# Designing a nanobody against a thioredoxin-like fold protein

The target is a thioredoxin-like fold domain-containing protein from Betaproteobacteria, possibly a single domain of it: MRPPLPVALLFTTSGCPHCPGVKAALNTLLQEGAIASLETADASDDAKRAQALGVKSVPWFRIGEFEFEGAMTLGEMRMWATRAASASGLRDYFFEMLKSGRRGKVEDMIRADPQRSIALVDLMRDPEASMAIRLGIGAVLEEFQGSAIAAPMTPKLAELLHDPDPRNRADAAHFLSLIGDAEALKLLRGCLDHPDPEVREIAYDALSNPPS

The starting nanobody, numbered sequentially along its chain, is: QVQLQESGGGLVQAGGSLRLSCAASERTLRHVGIGWFRQGPGKEREFAAAISRTGRTTYYADSVKGRFTISRDNDKNTVYLQMNSLKPDDTAVYYCAALATGNLDALRPQEEYEYWGQGTQVTVSS

Co-folded model of the target and the binder:
């Protein structure tokens, strides 16, 4: 059974040079059956909703849960419509947000639904995930220290403590130390005799200096 | 997006001291190991010191051991290299670099450091 088609929302203004092209591309997606519906609104006429959604420039559009600003090709939009309808789309969106310096968007989405944090574990496992992406994940987890927001990651991180890639083992231990709840600390106590010395060092440090 | 910035270089007389700093543009340094490398005039870049992401493991080149101390302050998102008893042979451009690989039981080669600062000049006069 196919997942439901995403809905789209577009904000424009008069005189916006890129808005006609984005609107045409979204209408093409509608005609192709790639999106279920398209709502268009003028940011000047619907200013309260535009402000509530954080619309800062036009064209601003959303496909499913995924928000974008500026020009985008039809091919790129089609890709995002496919991703919005797929179980792995959130990982891909988080990748793009971290890559483009929009870490705050990732944090806001996870704060609104902590289960979304699981997509960060899927992202760290991606062999294309650069050091910059892994650093971005760490910064997101630092933002959530002292809260239970990132707790949904813990079972998936526990699996990675045994991963054949040493980067994944070390980062899993490091991310557990940032989450720092009772279950994460229990896992880290089991890591005190782990064969990887970096995992041992991270576990020792976390248990000596647990987050408040 | 990740940018490392060295500071604290300058001119100093032999026997003097300098403290170099490596800062990052965001709260990134606590997630990585940091190495200091140096390149003297007409020489290849060489390792000087490194510190693990927790700060509990440090490494030093034999040429600086006992004179240089690497440390980190995660609250300030900064790594320091304290350089004492400076010699003219310490004259170099000093670079900080970030390491994200998982195995810290041995000195890591410079090819495993992914991000590099622009460097800061240290000149030690005789």
């Amino acid at each position: 059974m196919r997942p439901p088609l995403p809905v789209a929302l577009l904000f424009t203004t008069s005189g916006c040079p890129h808005c006609p092209g984005v609107k045409a591309a979204l209408n093409t997606l509608l005609q192709e059956g790639a999106i279920a519906s398209l709502e268009t609104a003028d940011a000047s006429d619907d200013a309260k909703r535009a402000q509530a959604l954080g619309v800062k420039s036009v064209p601003w559009f959303r496909i499913g849960e995924f928000e974008f600003e500026g020009a985008m090709t039809l091919g790129e939009m089609r890709m995002w419509a496919t991703r919005a309808a797929s179980a792995s789309g959130l990982r891909d969106y988080f990748f793009e947000m971290l890559k483009s310096g929009r870490r705050g968007k990732v944090e806001d989405m996870i704060r609104a639904d902590p289960q979304r944090s699981i997509a960060l574990v899927d992202l760290m496992r991606d062999p294309e995930a650069s050091m910059a992406i892994r650093l971005g994940i760490g910064a997101v987890l630092e933002e959530f220290q002292g809260s239970a927001i990132a707790a949904p990651m813990t079972p998936k991180l526990a699996e990675l403590l045994h991963d054949p890639d040493p980067r994944n083992r070390a980062d899993a231990a490091h991310f557990l130390s940032l989450i720092g709840d009772a279950e994460a600390l229990k896992l880290l106590r089991g890591c005190l005799d782990h064969p990887d010395p970096e995992v041992r060092e991270i576990a020792y440090d976390a248990l000596s200096n647990p987050p408040s | 997006q990740v940018q490392l910035q060295e500071s604290g270089g300058g001119l100093v007389q032999a026997g003097g001291s300098l403290r170099l700093s490596c800062a990052a543009s965001e709260r990134t340094l606590r997630h990585v190991g940091i190495g200091w490398f140096r390149q003297g005039p007409g020489k290849e870049r060489e390792f000087a010191a490194a510190i693990s992401r927790t700060g509990r493991t440090t490494y030093y080149a034999d040429s600086v051991k006992g004179r240089f101390t690497i440390s980190r302050d995660n609250d300030k998102n900064t790594v320091y290299l304290q350089m004492n008893s400076l010699k003219p042979d310490d004259t170099a451009v000093y670079y900080c670099a970030a390491l994200a690989t998982g195995n810290l039981d041995a000195l890591r080669p410079q090819e495993e450091y992914e991000y590099w600062g622009q460097g800061t000049q240290v000149t030690v006069s005789s």

All structures and outcomes here are computed, not measured.

## The three binding loops

Problem: If we change the binder's glutamate 26 to glutamine (CDR1) and leucine 104 to histidine (CDR3), should we expect an improvement?

Solution: No, expect a decline. Neither residue at 26 holds a steady contact. Leu104 only grazes the target's Glu198, while His104 rests against Pro197 and Glu198, so the contacts don't explain the loss. The starting design remains the parent, the best design so far, on which each step builds.

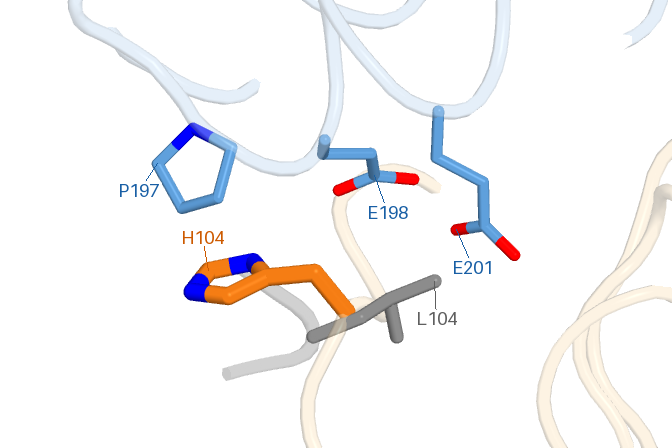
Leucine 104 to histidine near the target's Pro197, Glu198 and Glu201, with the old side chain gray, the new one orange and target residues blue. These views use one predicted model apiece and draw its polar contacts as dashes; only those that persist from model to model count as bonds in the text.

Problem: Do threonine 54 to asparagine (CDR2) and glycine 102 to asparagine (CDR3) make a better binder?

Solution: No, a far worse one is predicted, with no reliable placement on the target. The parent's Thr54 hydrogen-bonds to the target's Glu201 and nestles against Ile202 and Asp205, while Gly102 bonds to Glu198 through its backbone. Asparagine lacks threonine's methyl group and may fit poorly, but either change could be responsible.

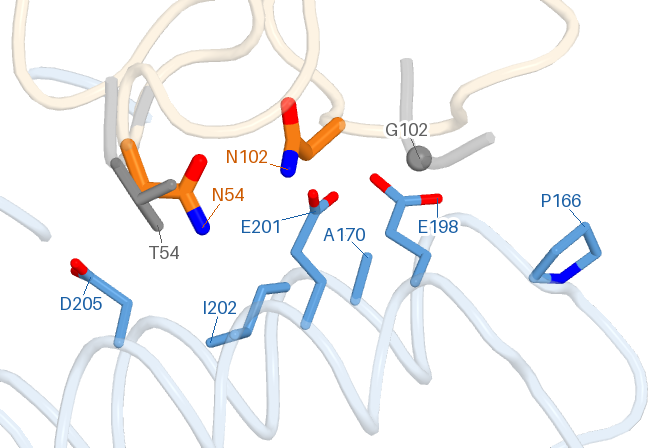
Threonine 54 to asparagine and glycine 102 to asparagine, near the target's Glu198, Glu201, Ile202 and Asp205.

Problem: Should asparagine 103 to threonine, in CDR3, be considered a downgrade?

Solution: No, it is predicted to be a lateral move, and the parent stays. Both residues hydrogen-bond to the target's Glu198 through the backbone, which probably makes the side chain secondary.

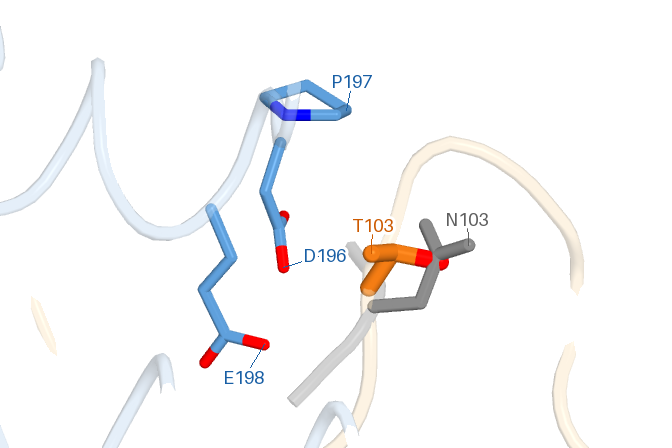
Asparagine 103 to threonine beside the target's Asp196, Pro197 and Glu198.

Problem: Do arginine 27 to asparagine (CDR1) and serine 52 to isoleucine (CDR2) improve binding, or are they a liability?

Solution: They are a large predicted liability, leaving the binding position uncertain. In the parent, Arg27 forms a salt bridge with the target's Glu143, and Ser52 hydrogen-bonds to Glu201. Asparagine has no charge and isoleucine no hydroxyl, so each change plausibly deprives a target carboxylate of a partner.

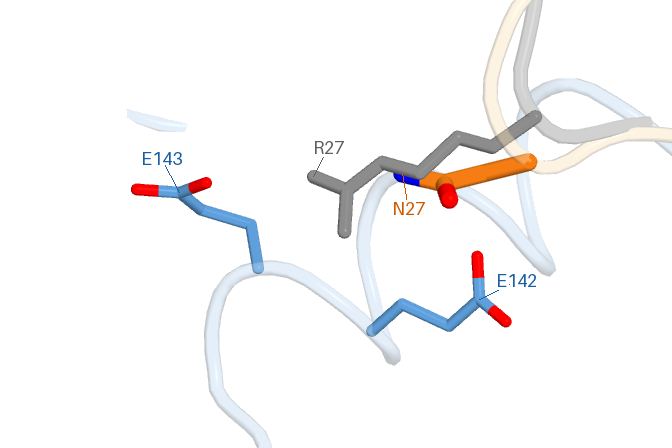
Arginine 27 to asparagine near the target's Glu142 and Glu143.

Problem: True or false: arginine 53 to glycine (CDR2) with glycine 102 to tyrosine (CDR3) would boost affinity.

Solution: False; predicted affinity falls sharply, and no credible complex emerges. The parent's Arg53 pairs with the target's Asp171 and Glu198 and lies against His174, none of which glycine can reproduce. A bulky tyrosine might also disturb the backbone bond from position 102 to Glu198.

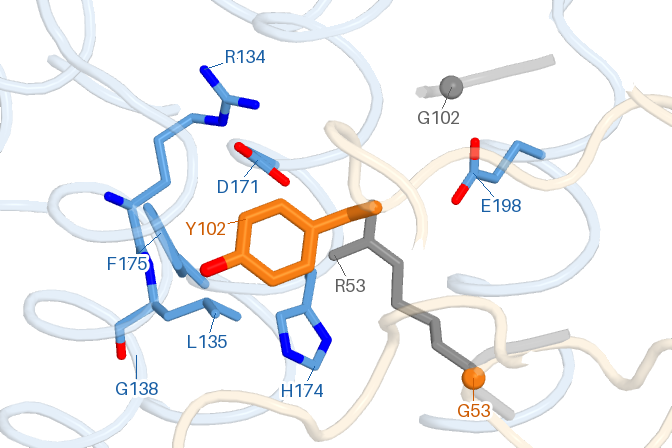
Arginine 53 to glycine and glycine 102 to tyrosine, laid onto the parent's pose near the target's Asp171, His174 and Glu198.

## CDR3 and the target's Met131

Problem: Rate leucine 99 to aspartate with glutamate 114 to aspartate: helps, hurts or neutral?

Solution: The pair hurts badly in the prediction, and the binder finds no clear position. The parent's Leu99 brushes the target's Met131, and Glu114 leans on it. A new charge beside that nonpolar side chain may be costly, though this step cannot separate the changes.

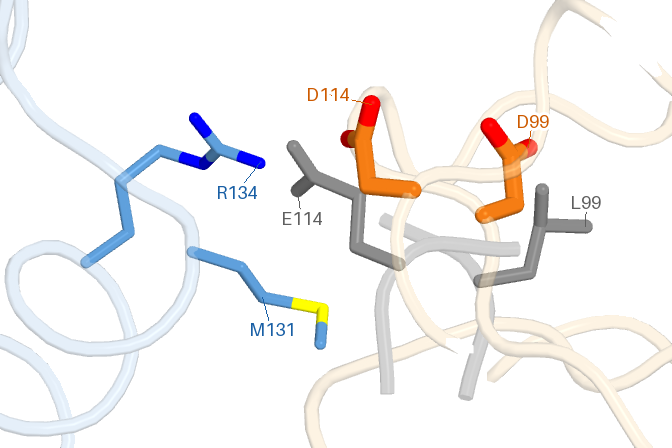
Leucine 99 to aspartate and glutamate 114 to aspartate, near the target's Met131 and Arg134.

## The loops facing acidic residues

Problem: If we introduce arginine 27 to serine and arginine 30 to serine (CDR1), plus leucine 104 to asparagine (CDR3), should we expect an improvement?

Solution: No, expect a steep decline, with no dependable docking. The parent's Arg27 and Arg30 form salt bridges with the target's Glu143 and Glu142, respectively, while Leu104 hardly reaches Glu198. Short, neutral serines cannot replace that charge pairing, a likely but unproven cause.

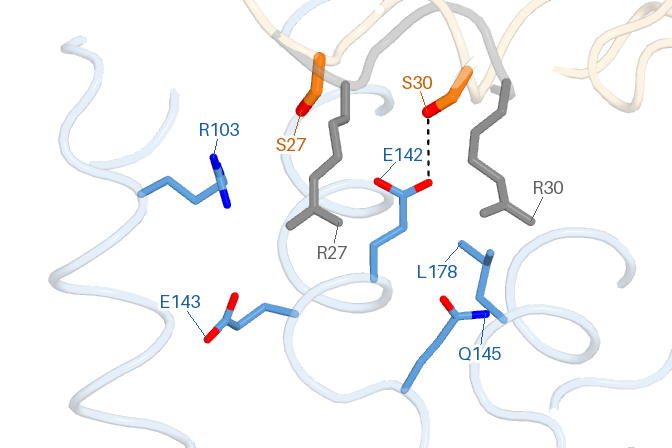
Arginine 27 to serine and arginine 30 to serine, near the target's Glu142 and Glu143.

Problem: Do arginine 30 to histidine (CDR1) and arginine 56 to asparagine (CDR2) make a better binder?

Solution: No, the modelled binder is much worse. His30 only skims the target's Glu142 and His174, giving up the salt bridge, and the binder's His31 loses its hydrogen bond to Glu142. Arg56 lies along the target's Glu201 and Tyr204 and pairs with Asp205, whereas Asn56 engages only Glu201. New hydrogen bonds from the binder's Thr57 and Glu114 apparently cannot make up for the lost reach and charge.

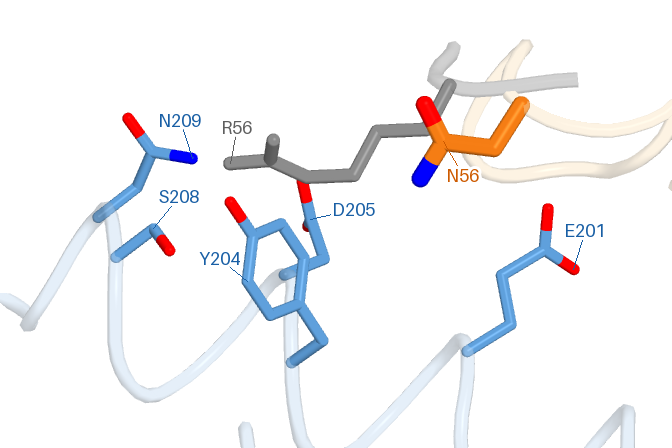
Arginine 56 to asparagine near the target's Glu201, Tyr204 and Asp205.

## CDR3 and its neighbouring loops

Problem: Is the variant with threonine 57 to serine (CDR2), glycine 102 to valine and tyrosine 115 to histidine (both CDR3) a downgrade?

Solution: No, it is a predicted upgrade and becomes the parent. Each position keeps its role: Ser57 hydrogen-bonds to the target's Glu201, the Val102 backbone bonds to Glu198, and His115 sits against Met131. Nearby, the binder's Ala100 now meets the target's Arg167, and Thr101 bonds to Glu198. CDR3 may be better seated, though no single change can take the credit. Position 102 evidently need not be glycine.

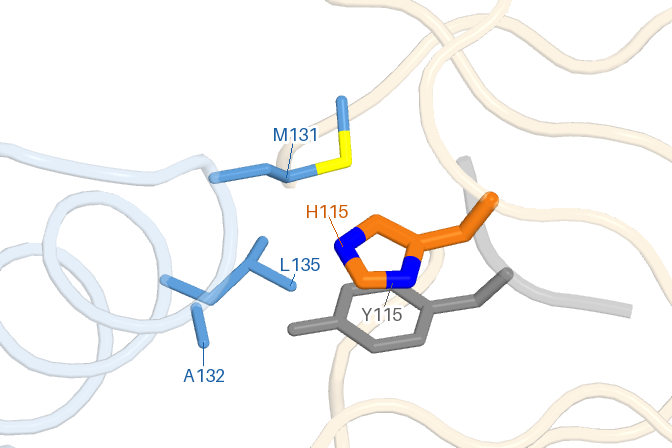
Tyrosine 115 to histidine beside the target's Met131, Ala132 and Leu135.

Problem: Do valine 32 to isoleucine (CDR1), arginine 53 to serine (CDR2) and aspartate 105 to valine (CDR3) improve binding, or are they a liability?

Solution: They are a severe predicted liability, with no trustworthy binding mode. The parent's Val32 touches the target's Met131 and Leu135, and Asp105 has no lasting contact. Arg53 stretches past the target's Ala170 and His174 to pair with Asp171. Serine can match neither its length nor its charge, making that change a suspect.

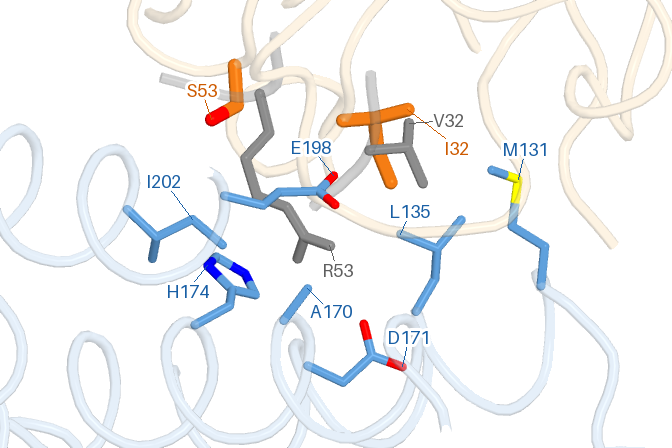
Valine 32 to isoleucine and arginine 53 to serine, near the target's Met131, Leu135, Asp171 and His174.

Problem: True or false: arginine 53 to serine (CDR2) with glutamate 114 to leucine (CDR3) would boost affinity.

Solution: False; computed affinity drops steeply, and the placement is unresolved. Serine again cannot pair with the target's Asp171. In this parent, Glu114 both touches the target's Met131 and forms a salt bridge with Arg167, which leucine cannot do. Either loss could matter.

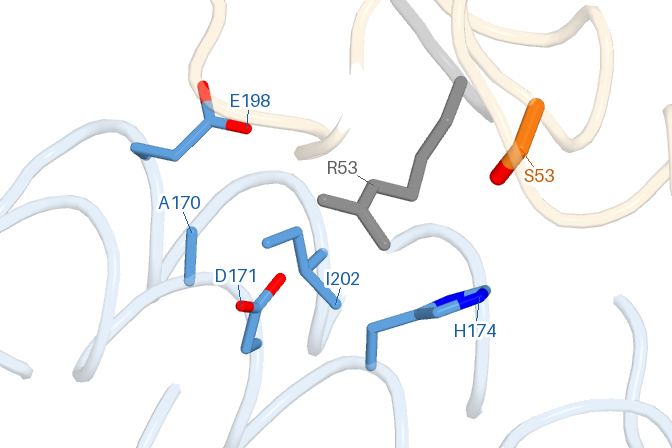
Arginine 53 to serine near the target's Ala170, Asp171 and His174.

Problem: Rate threonine 101 to valine, in CDR3: helps, hurts or neutral?

Solution: It helps in the prediction and is carried forward. Thr101 hydrogen-bonds to the target's Glu198, while the similarly shaped Val101 fits against Pro166, Arg167 and Glu198. The proline ring and the carbon stems of those charged residues probably suit a methyl group better than a hydroxyl. The binder's Gln1 also gains a bond to the backbone of the target's Lys99.

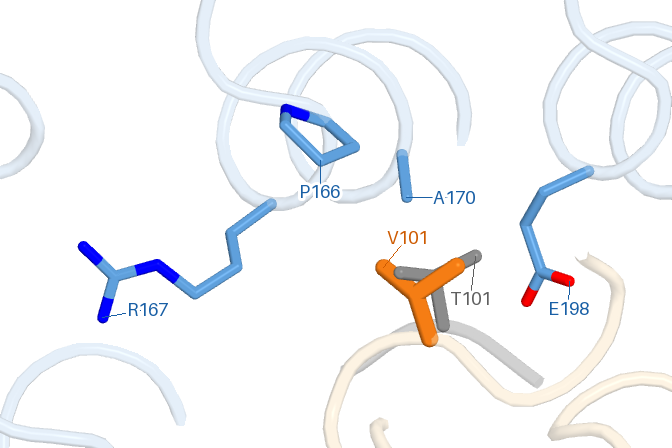
Threonine 101 to valine among the target's Pro166, Arg167, Ala170 and Glu198.

Problem: If we introduce arginine 53 to threonine (CDR2) and valine 102 to isoleucine (CDR3), should we expect an improvement?

Solution: No, expect a large decline and no convincing complex. The parent's Val102 makes only faint contact with the target's Glu198, but Arg53 pairs with Asp171 and lies against Ala170, His174 and Ile202. Every replacement of Arg53 has fared badly, suggesting that its length and charge matter, although each comes with other changes.

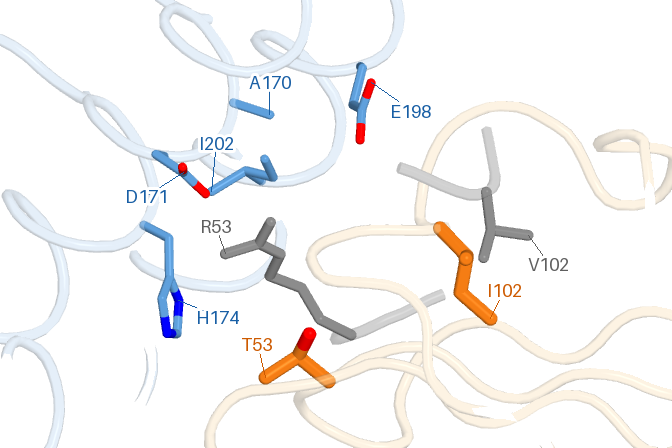
Arginine 53 to threonine and valine 102 to isoleucine, near the target's Asp171, His174, Glu198 and Ile202.

## Along CDR3

Problem: Does glutamine 110 to proline make a better binder?

Solution: No, it is predicted to be no different, and is not kept. Neither residue holds on to the target, and shifts elsewhere may cancel out. The binder's Glu114 gains contacts with the target's Ser130 and the Met131 backbone, but Gln1 and His31 lose contacts, and Arg108 approaches the target's like-charged Arg167.

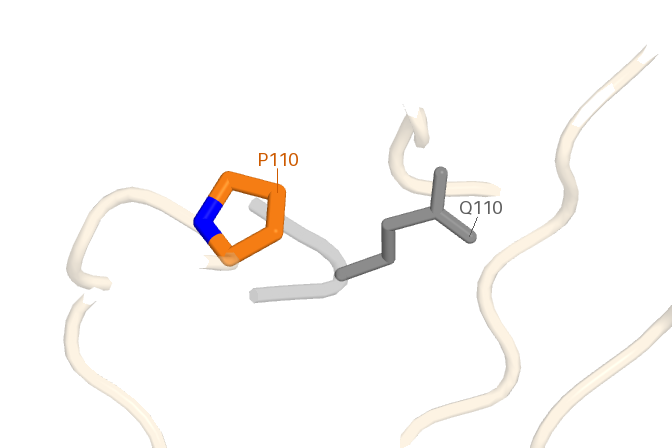
Glutamine 110 to proline, with no target residue close enough to draw.

Problem: Should valine 101 to lysine be considered a downgrade?

Solution: Yes, a large one is predicted. Val101 sits against the target's Pro166, Arg167 and Glu198, whereas Lys101 keeps no steady contact, and the binder's Ala100 loses touch with Arg167. Although Glu198 offers an opposite charge, lysine is probably too long for this spot and may be repelled by Arg167.

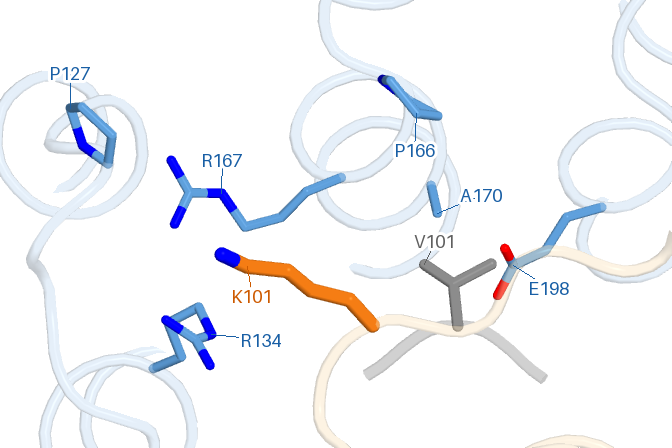
Valine 101 to lysine near the target's Pro166, Arg167 and Glu198.

## Around the target's Met131 and Leu135

Problem: Do threonine 28 to valine (CDR1) and glutamate 114 to aspartate (CDR3) improve binding, or are they a liability?

Solution: They improve predicted binding, and both join the parent. Val28, like Thr28, touches the target's Leu135, but offers it a wholly nonpolar surface. Where Glu114 leans on the target's Met131, the shorter Asp114 bonds to its backbone and touches Ser130. The binder's His31 leaves Leu135, reaching the target's Leu178 and the Gly138 backbone. Credit cannot be divided, but the result suggests that Asp99 was the main trouble when Asp114 was tried earlier.

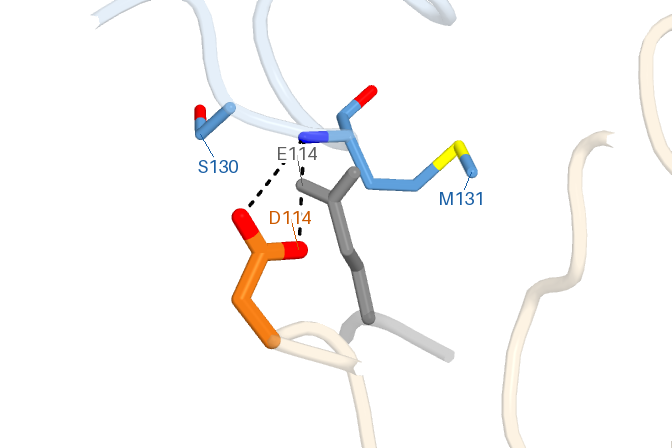
Glutamate 114 to aspartate beside the target's Ser130 and Met131, with the old binder laid onto the new pose.

Problem: True or false: histidine 31 to leucine and valine 32 to methionine (CDR1), with arginine 56 to methionine (CDR2), would boost affinity.

Solution: False; predicted affinity goes down, and the parent stays. His31 hydrogen-bonds to the target's Glu142, His174 and Gly138 backbone, while Leu31 merely rests against Leu135, His174 and Phe175. Met32 keeps Val32's contact with the target's Met131 but not Leu135. Met56 covers the same surface as Arg56 without the salt bridge to Asp205. The binder's Glu26 and Arg30 also lose salt bridges. Nonpolar contact seems a poor substitute for these polar pairings.

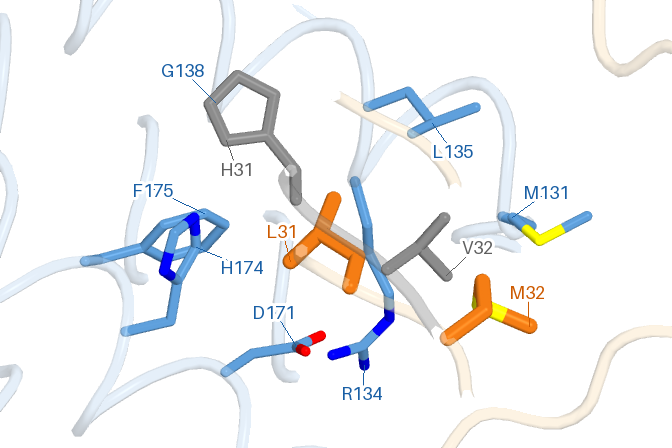
Histidine 31 to leucine and valine 32 to methionine, near the target's Met131, Leu135, Gly138 and His174.

## What this target wants

The best design carries Val28, Ser57, Val101, Val102, Asp114 and His115. It is predicted to bind far better than the start, with a confidently modelled interface: QVQLQESGGGLVQAGGSLRLSCAASERVLRHVGIGWFRQGPGKEREFAAAISRTGRSTYYADSVKGRFTISRDNDKNTVYLQMNSLKPDDTAVYYCAALAVVNLDALRPQEEYDHWGQGTQVTVSS

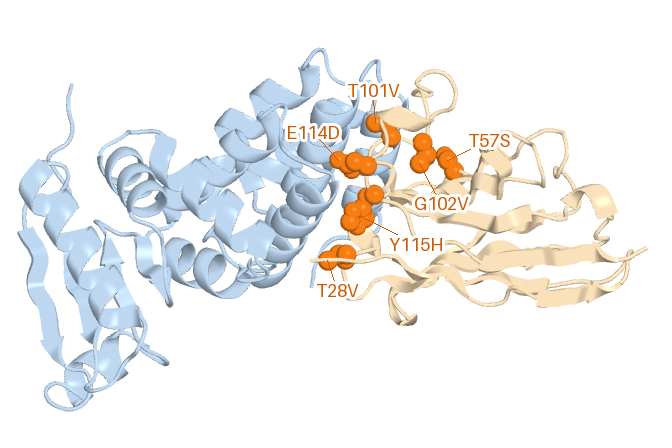
The final complex, with the target pale blue, the binder pale orange and side chains that differ from the start as orange spheres.

The predictions favor long, positive side chains facing the target's acidic residues: the binder's Arg30 at Glu142, Arg53 at Asp171 and Arg56 at Asp205. They also favor keeping His31's hydrogen bonds, and small hydroxyl-bearing residues at binder positions 52, 54 and 57 around the target's Glu201. This evidence comes from combined changes, so individual contributions remain uncertain.

Compact nonpolar residues are favored at binder positions 28 and 32, against the target's Leu135 and Met131, and most clearly at 101, beside Pro166. Binder positions 102 and 103 hold the target's Glu198 through their backbones, while Asp114 and His115 flank Met131.

The predictions argue against shortening or neutralizing the interface arginines, trading polar partners for nonpolar bulk, and putting a charge at binder position 101 or, probably, 99.